Editing a minibinder against a mycobacterial DUF4375 protein

The surface covered by the binder was built largely from helices and a connecting loop, where a tryptophan and several aliphatic side chains lay beside acidic and polar ones. It belonged to a DUF4375 domain-containing protein from Mycobacteriaceae. The binder, a chain of 71 residues, met this surface with β-strands and loops. Nothing was tested at the bench: all structures and effects on binding were model predictions.

Target sequence: MVTVVLSEQGKVITGWPDNSYGTAGERMDSRFSFLGTAHVELLNEILARRSPPLLERVRQADVISPSDAEEITTVISDEVIDNLDDDWEPTDYGQAVSAVLAQFNAARVNEWP

Starting binder sequence: PSKPIIIDVKITEDGILIIREKDDDTYRYKAYPLPKGLKEDSTFDVKVLVDGKEYTVTVEIKDNGDFDVTL

Co-folded model of the target and the binder:
Amino acid sequence: MVTVVLSEQGKVITGWPDNSYGTAGERMDSRFSFLGTAHVELLNEILARRSPPLLERVRQADVISPSDAEEITTVISDEVIDNLDDDWEPTDYGQAVSAVLAQFNAARVNEWP
Amino acid sequence: PSKPIIIDVKITEDGILIIREKDDDTYRYKAYPLPKGLKEDSTFDVKVLVDGKEYTVTVEIKDNGDFDVTL
């Protein structure tokens, strides 16, 4: 049995995904080019609205720092929560945000295991 | 001493764990992305901290990749 422990920010503290990345260890660049184009647009919109200072700080570097990646994850998580319907299921938009969160987190876990 | 806090869990198609706490008349939600790459047809526990309290959520990943969660 594998036990996964998450921090308050949802960072995996223990537990282990199988990440045999197919390609190069591409860095998590500050323009989010490691995500799909639609996801990049959505992530930029979310950050610009919810935490402009975070977005600005991220863009001052070429590569996202581990701590900034953690903050970005928290911001996206909050957006998911704010886009649930009456049955606390993601709306169509919330589902798109959920996909961005999952993809961003996969890159984060892959980069800093 | 405090009143019971009712915990419910759901998981999205993308593996985002959503925890709902009902405290009296208020709901609080938190989303936790689960790590990817976990094996299908497996079961694991996720320990989450909510306001300093630890909860254990059991996650099952079915053969087809769907998630199922229980407290």

Each variant was made from the best design so far, called the reference, and compared with it. All edits were in the binder.

The first variant combined lysine 10 to glutamate, alanine 31 to leucine and tyrosine 32 to phenylalanine. It was far less likely to bind, by the model, and could not be placed reliably on the target. In the reference, Lys10 formed a salt bridge with target Glu89, Ala31 sat against target Ser77 and Ile81, and Tyr32 touched target Leu6 and Gly10. Charge repulsion at position 10 or crowding at 31 could have been responsible, but the edits were not separated.

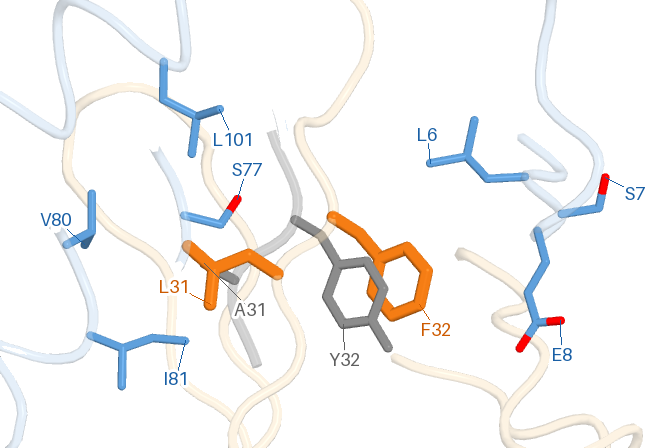
Alanine 31 to leucine and tyrosine 32 to phenylalanine, with old side chains gray, new ones orange, and target residues including Leu6, Ser77 and Ile81 blue. Dashes in these pictures mark polar contacts in a single prediction; some don't hold up in repeat predictions, and the text doesn't count them.

Changing aspartate 8 to tryptophan, arginine 20 to tryptophan and proline 33 to asparagine was predicted to destabilize the complex severely. No dependable arrangement emerged. Binder Asp8 and Arg20 had both rested on target Trp88, while Pro33 met target Thr73, Leu101 and Asn105. Two added indole rings may have overfilled the space around Trp88, and asparagine lacked proline's rigid, nonpolar ring.

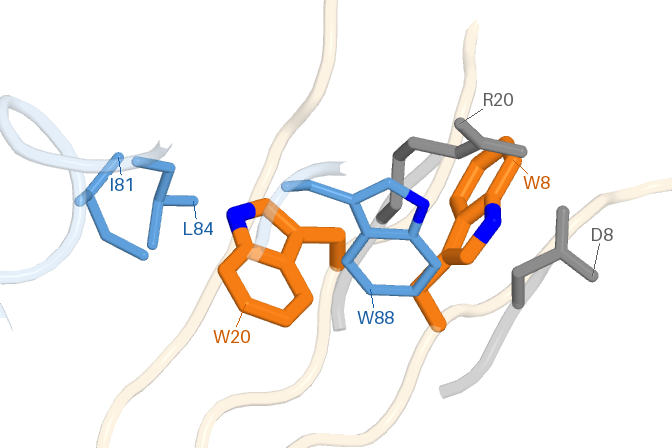
Aspartate 8 and arginine 20, each to tryptophan, overlaid on the earlier pose beside target Ile81, Leu84 and Trp88.

With proline 1 to serine, isoleucine 16 to valine and valine 46 to tyrosine, the modelled interaction got stronger, and this variant became the reference. Val16 kept contact with target Ser98 and Leu101 but not Ala102. The binder shifted, its positions 32 and 46 left target Leu6, and position 1 remained uninvolved. The smaller valine may have seated better against the helix, although no single edit could be credited.

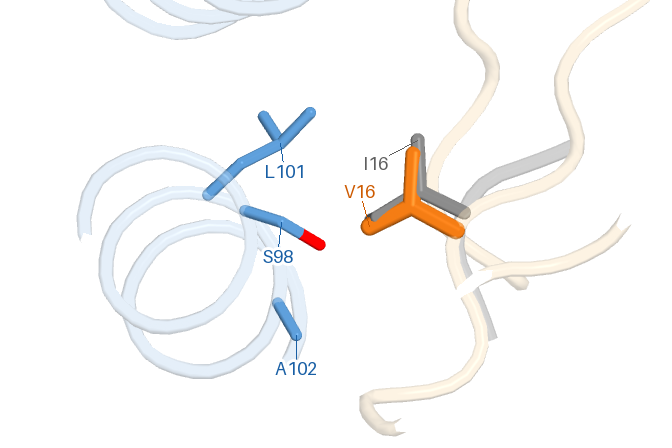
Isoleucine 16 to valine beside target Ser98, Leu101 and Ala102.

Glutamate 13 to lysine, made alone, was predicted to stabilize the complex and was carried forward. The binder moved again, but both side chains only grazed target Gln95, so direct contacts did not explain the gain. A positive charge may have better suited this acidic target.

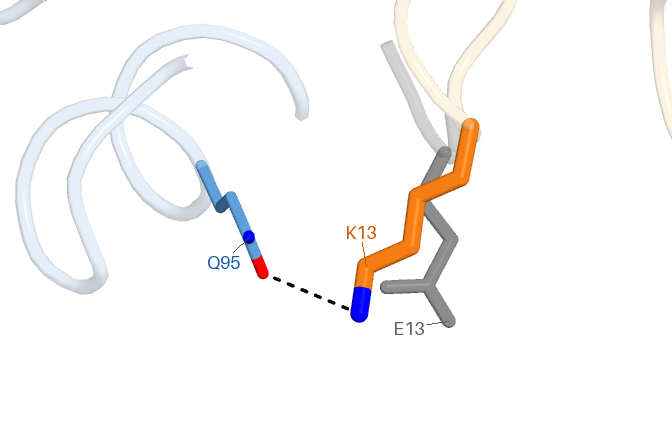
Glutamate 13 to lysine near target Gln95, with the old binder overlaid on the new pose.

A variant carrying arginine 20 to methionine, lysine 47 to glutamate and leucine 49 to glutamine was predicted to bind more weakly. Met20 still lay against target Trp88. As the binder shifted, however, positions 47 and 49 lost backbone hydrogen bonds to target Val5 and Thr3, and binder Thr12 lost its hydrogen bond to target Ser98. These losses plausibly outweighed a new contact between binder Ile18 and target Pro90.

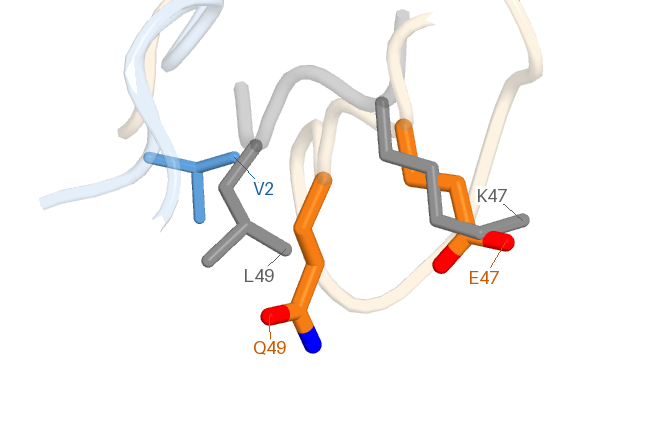
Leucine 49 to glutamine and lysine 47 to glutamate near target Val2, with the old binder overlaid on the new pose.

Lysine 10 to phenylalanine, tyrosine 32 to tryptophan and proline 35 to leucine came next. The variant was predicted to bind far worse, and its placement was uncertain. Phenylalanine could supply neither lysine's salt bridge nor its hydrogen bond to the backbone of target Asp87. Binder Tyr32 had also hydrogen-bonded to the backbone of target Val2, and Pro35 had touched target Leu6, leaving several possible causes.

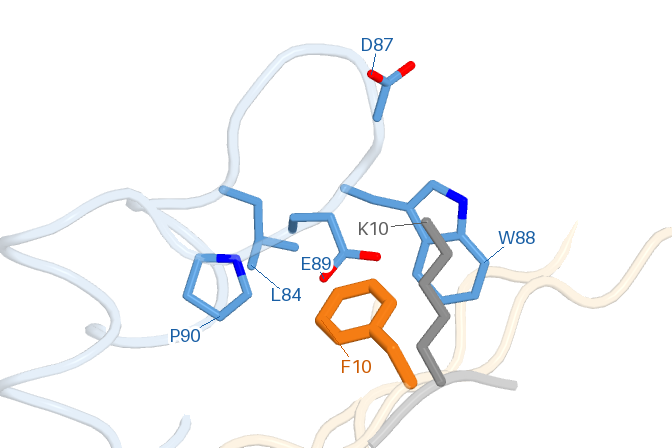
Lysine 10 to phenylalanine, overlaid on the earlier pose beside target Asp87, Trp88 and Glu89.

Leucine 49 to isoleucine left the modelled interaction about as strong as before. Packing against target Thr3 disappeared while the backbone hydrogen bond to it survived, suggesting that leucine's exact shape mattered little. The reference was retained.

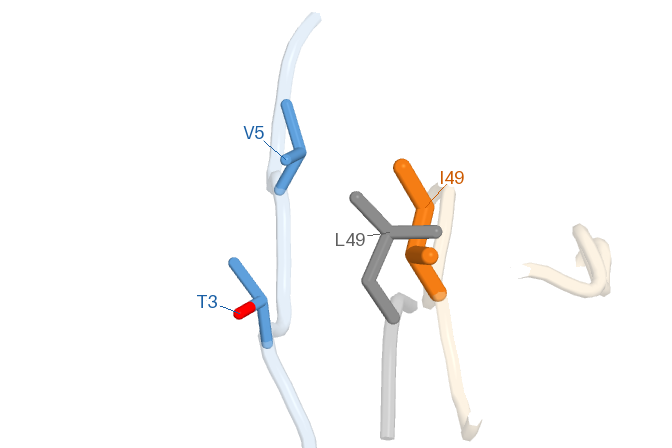
Leucine 49 to isoleucine beside target Thr3 and Val5.

Together, lysine 13 to glutamate, leucine 49 to aspartate and valine 57 to isoleucine weakened the modelled interaction. In the shifted complex, binder position 13 no longer reached target Gln95, Asp49 left target Thr3, and Thr12 stopped packing against target Ser98. Position 57 made no lasting contact. Undoing the favorable lysine edit was a likely contributor, though its share was not isolated here.

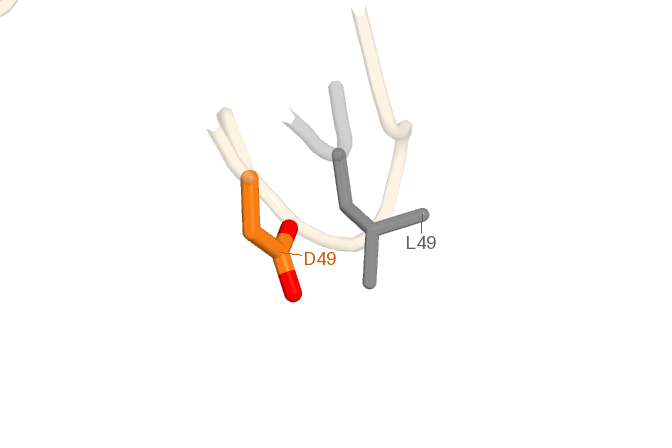
Leucine 49 to aspartate, with the old binder overlaid on the new pose and no target residue close enough to draw.

The combination of lysine 36 to leucine, aspartate 45 to glutamate and leucine 49 to aspartate was predicted to bind about as well as the reference and was not kept. These positions gave up contacts with target Ala106, Ser7 and Thr3, respectively, the one with Ser7 having been marginal. Meanwhile binder Ile18 reached target Pro90, and the Pro33 backbone hydrogen-bonded to target Asn105, perhaps in compensation.

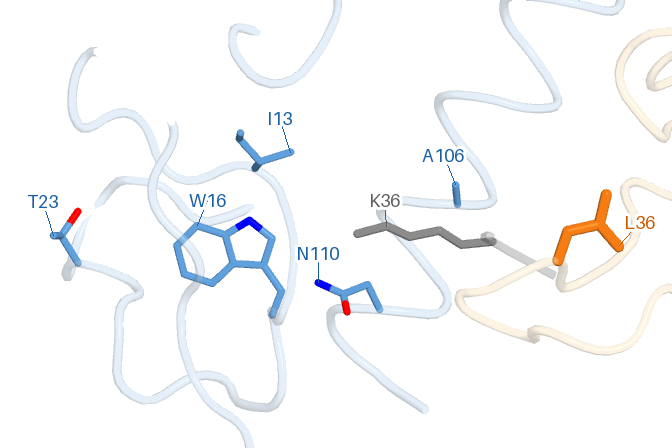
Lysine 36 to leucine among target residues including Trp16, Ala106 and Asn110.

After lysine 3 to asparagine, lysine 30 to glutamine and phenylalanine 44 to glutamine, the binder was predicted to bind more tightly. All three edits entered the reference. Gln30 settled against target Val2, which lysine had only brushed, Gln44 came just within reach of target Gln9, and position 3 stayed out of contact. A neutral side chain may have lain more easily beside the nonpolar valine, but the gain belonged to the set.

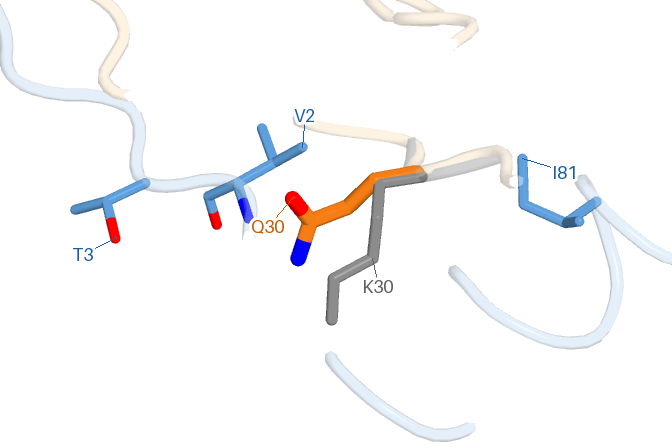
Lysine 30 to glutamine beside target Val2, Thr3 and Ile81.

Glutamate 21 to leucine, glutamate 60 to aspartate and aspartate 66 to serine were together predicted to destabilize the complex. None of these positions held a persistent target contact before or after, yet binder Thr12 lost its packing against target Pro90. The effect was presumably indirect.

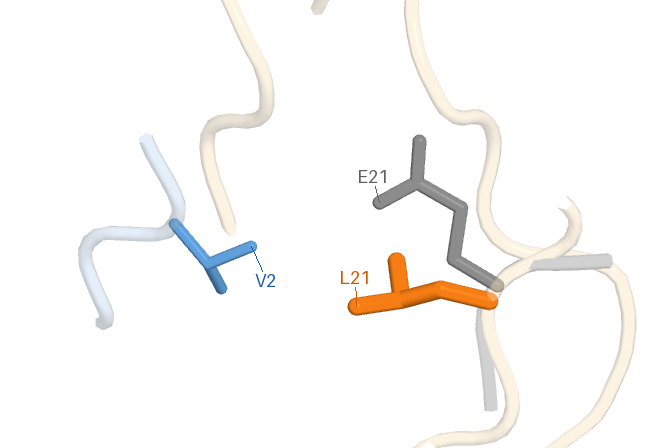
Glutamate 21 to leucine near target Val2.

Isoleucine 5 to valine, lysine 53 to glutamate and aspartate 63 to lysine made little difference to predicted binding and were set aside. All three positions lay outside the interface, which may explain why even two charge reversals were tolerated.

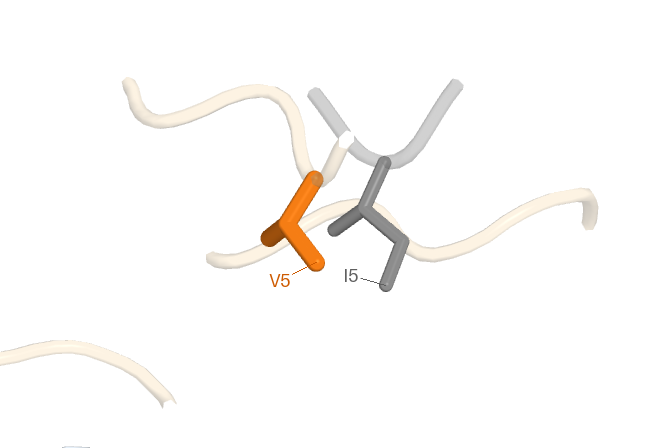
Isoleucine 5 to valine, with no target residue close enough to draw.

With lysine 62 to tyrosine, the design was about as likely to bind, by the model, and the reference stood. Neither side chain engaged the target, so the aromatic ring added no packing across the interface.

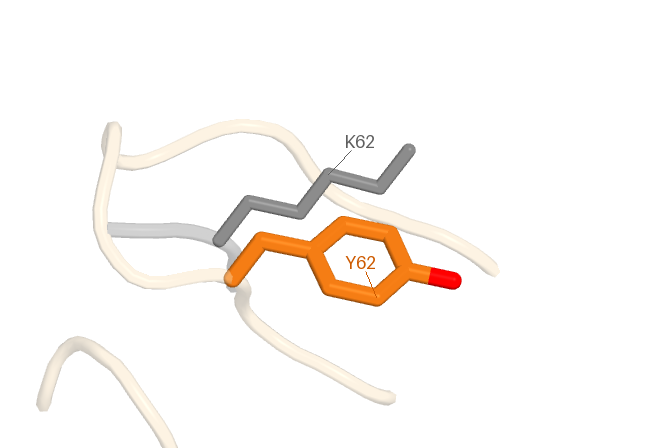
Lysine 62 to tyrosine, with no target residue close enough to draw.

On its own, lysine 47 to glutamate left predicted binding essentially unchanged and was not adopted. The hydrogen bond to target Val5 persisted, as a bond between backbones can when a side chain is replaced. This edit alone therefore seemed unlikely to explain the earlier setback with Met20 and Gln49.

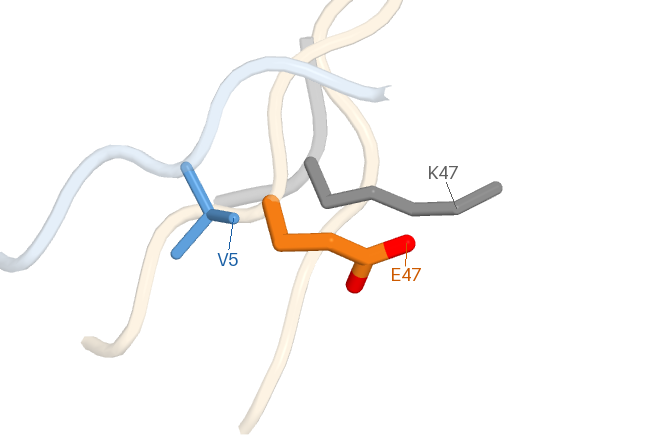
Lysine 47 to glutamate beside target Val5.

Another variant joined isoleucine 11 to leucine, phenylalanine 67 to tyrosine and leucine 71 to glutamine, and it was predicted to bind worse. The edited residues had no regular target partners in either form, but binder Val48 lost contact with target Val4. Altering these hydrophobic side chains may have disturbed the binder's own packing.

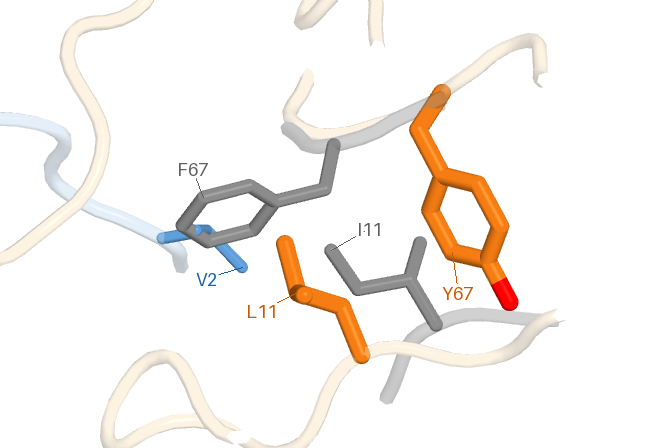
Isoleucine 11 to leucine and phenylalanine 67 to tyrosine near target Val2, with the old binder overlaid on the new pose.

When lysine 10 to glutamate was tried alone, the modelled interaction got much weaker. Lysine had laid its hydrocarbon stem on target Trp88, hydrogen-bonded to the Asp87 backbone and paired with Glu89. Glutamate lost all of these and placed a negative charge near Glu89. This isolated edit supported the inference that losing Lys10 had also harmed both earlier variants that replaced it.

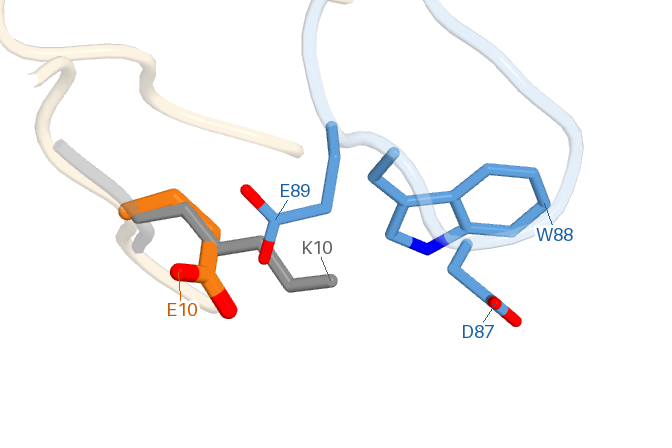
Lysine 10 to glutamate beside target Asp87, Trp88 and Glu89.

Proline 33 to lysine, also a single edit, was predicted to destabilize the complex greatly. The binder shifted, and although lysine touched target Leu101, Ala102 and Asn105, the contact with Thr73 and the backbone hydrogen bond to Asn105 were gone. Proline's compact ring probably held the loop in a shape that fitted the helices, consistent with the earlier variant containing asparagine here.

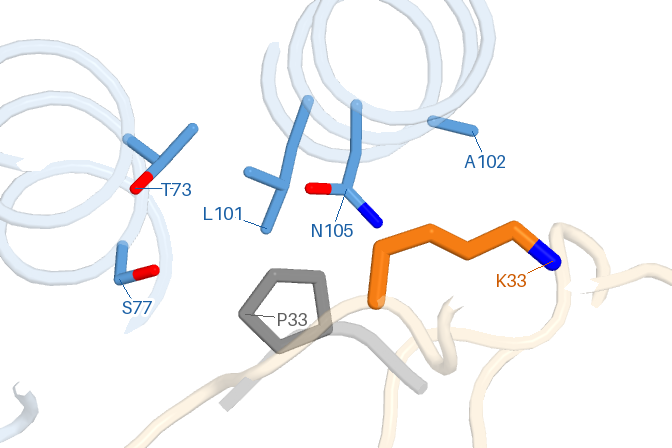
Proline 33 to lysine among target Thr73, Ser77, Leu101, Ala102 and Asn105.

Isoleucine 19 to valine, tyrosine 46 to valine and leucine 49 to aspartate gave a variant predicted to bind better, which became the reference. As the binder shifted, position 19 lost its faint contacts with target Val2 and Val4, position 46 left target Leu6, and position 49 released target Thr3. Binder Tyr32 and Val48 also parted from target Val4. These losses did not explain the gain, but they suggested that gripping the target's first few residues was dispensable. Asp49 had now accompanied worse, unchanged and better predictions, so it could not be called favorable in itself.

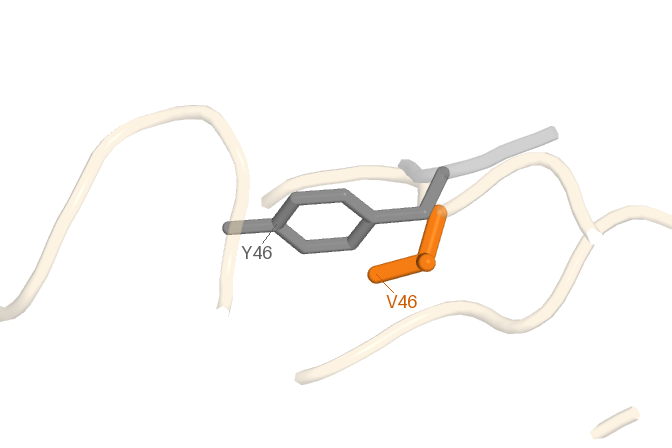
Tyrosine 46 to valine, with the old binder overlaid on the new pose and no target residue close enough to draw.

This design was the best overall, with a confidently modelled interface, and was predicted to bind far better than the start. It carried Ser1, Asn3, Lys13, Val16, Val19, Gln30, Gln44 and Asp49, with position 46 restored to valine.

Final binder sequence: SSNPIIIDVKITKDGVLIVREKDDDTYRYQAYPLPKGLKEDSTQDVKVDVDGKEYTVTVEIKDNGDFDVTL

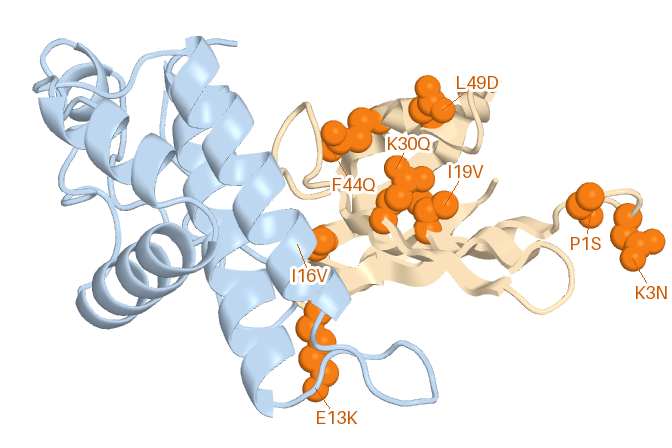
The whole final complex, with the target pale blue, the binder pale orange and side chains that differ from the start as orange spheres.

The predictions most clearly favored two binder residues: a long, positively charged lysine at 10, facing the target's Asp87, Trp88 and Glu89, and a compact proline at 33, against target Leu101 and Asn105. Binder Asp8, Ile18, Arg20 and Tyr29 completed the packing around target Trp88, and the small Ala31 lay against target Ser77, Val80 and Ile81. Polar Thr12 and Asp14 hydrogen-bonded to target Ser98 and Gln95, with the modest hydrophobic side chain of Val16 nearby, although these supporting positions were never edited singly. Lysine was preferred to glutamate at 13.

By the model, a binder for this surface did best to avoid a negative charge at 10, the loss of proline at 33 and, less certainly, added bulk at 8, 20 and 31. The predictions favored preserving the fit to the tryptophan loop and its flanking helices over pairing with the start of the target chain.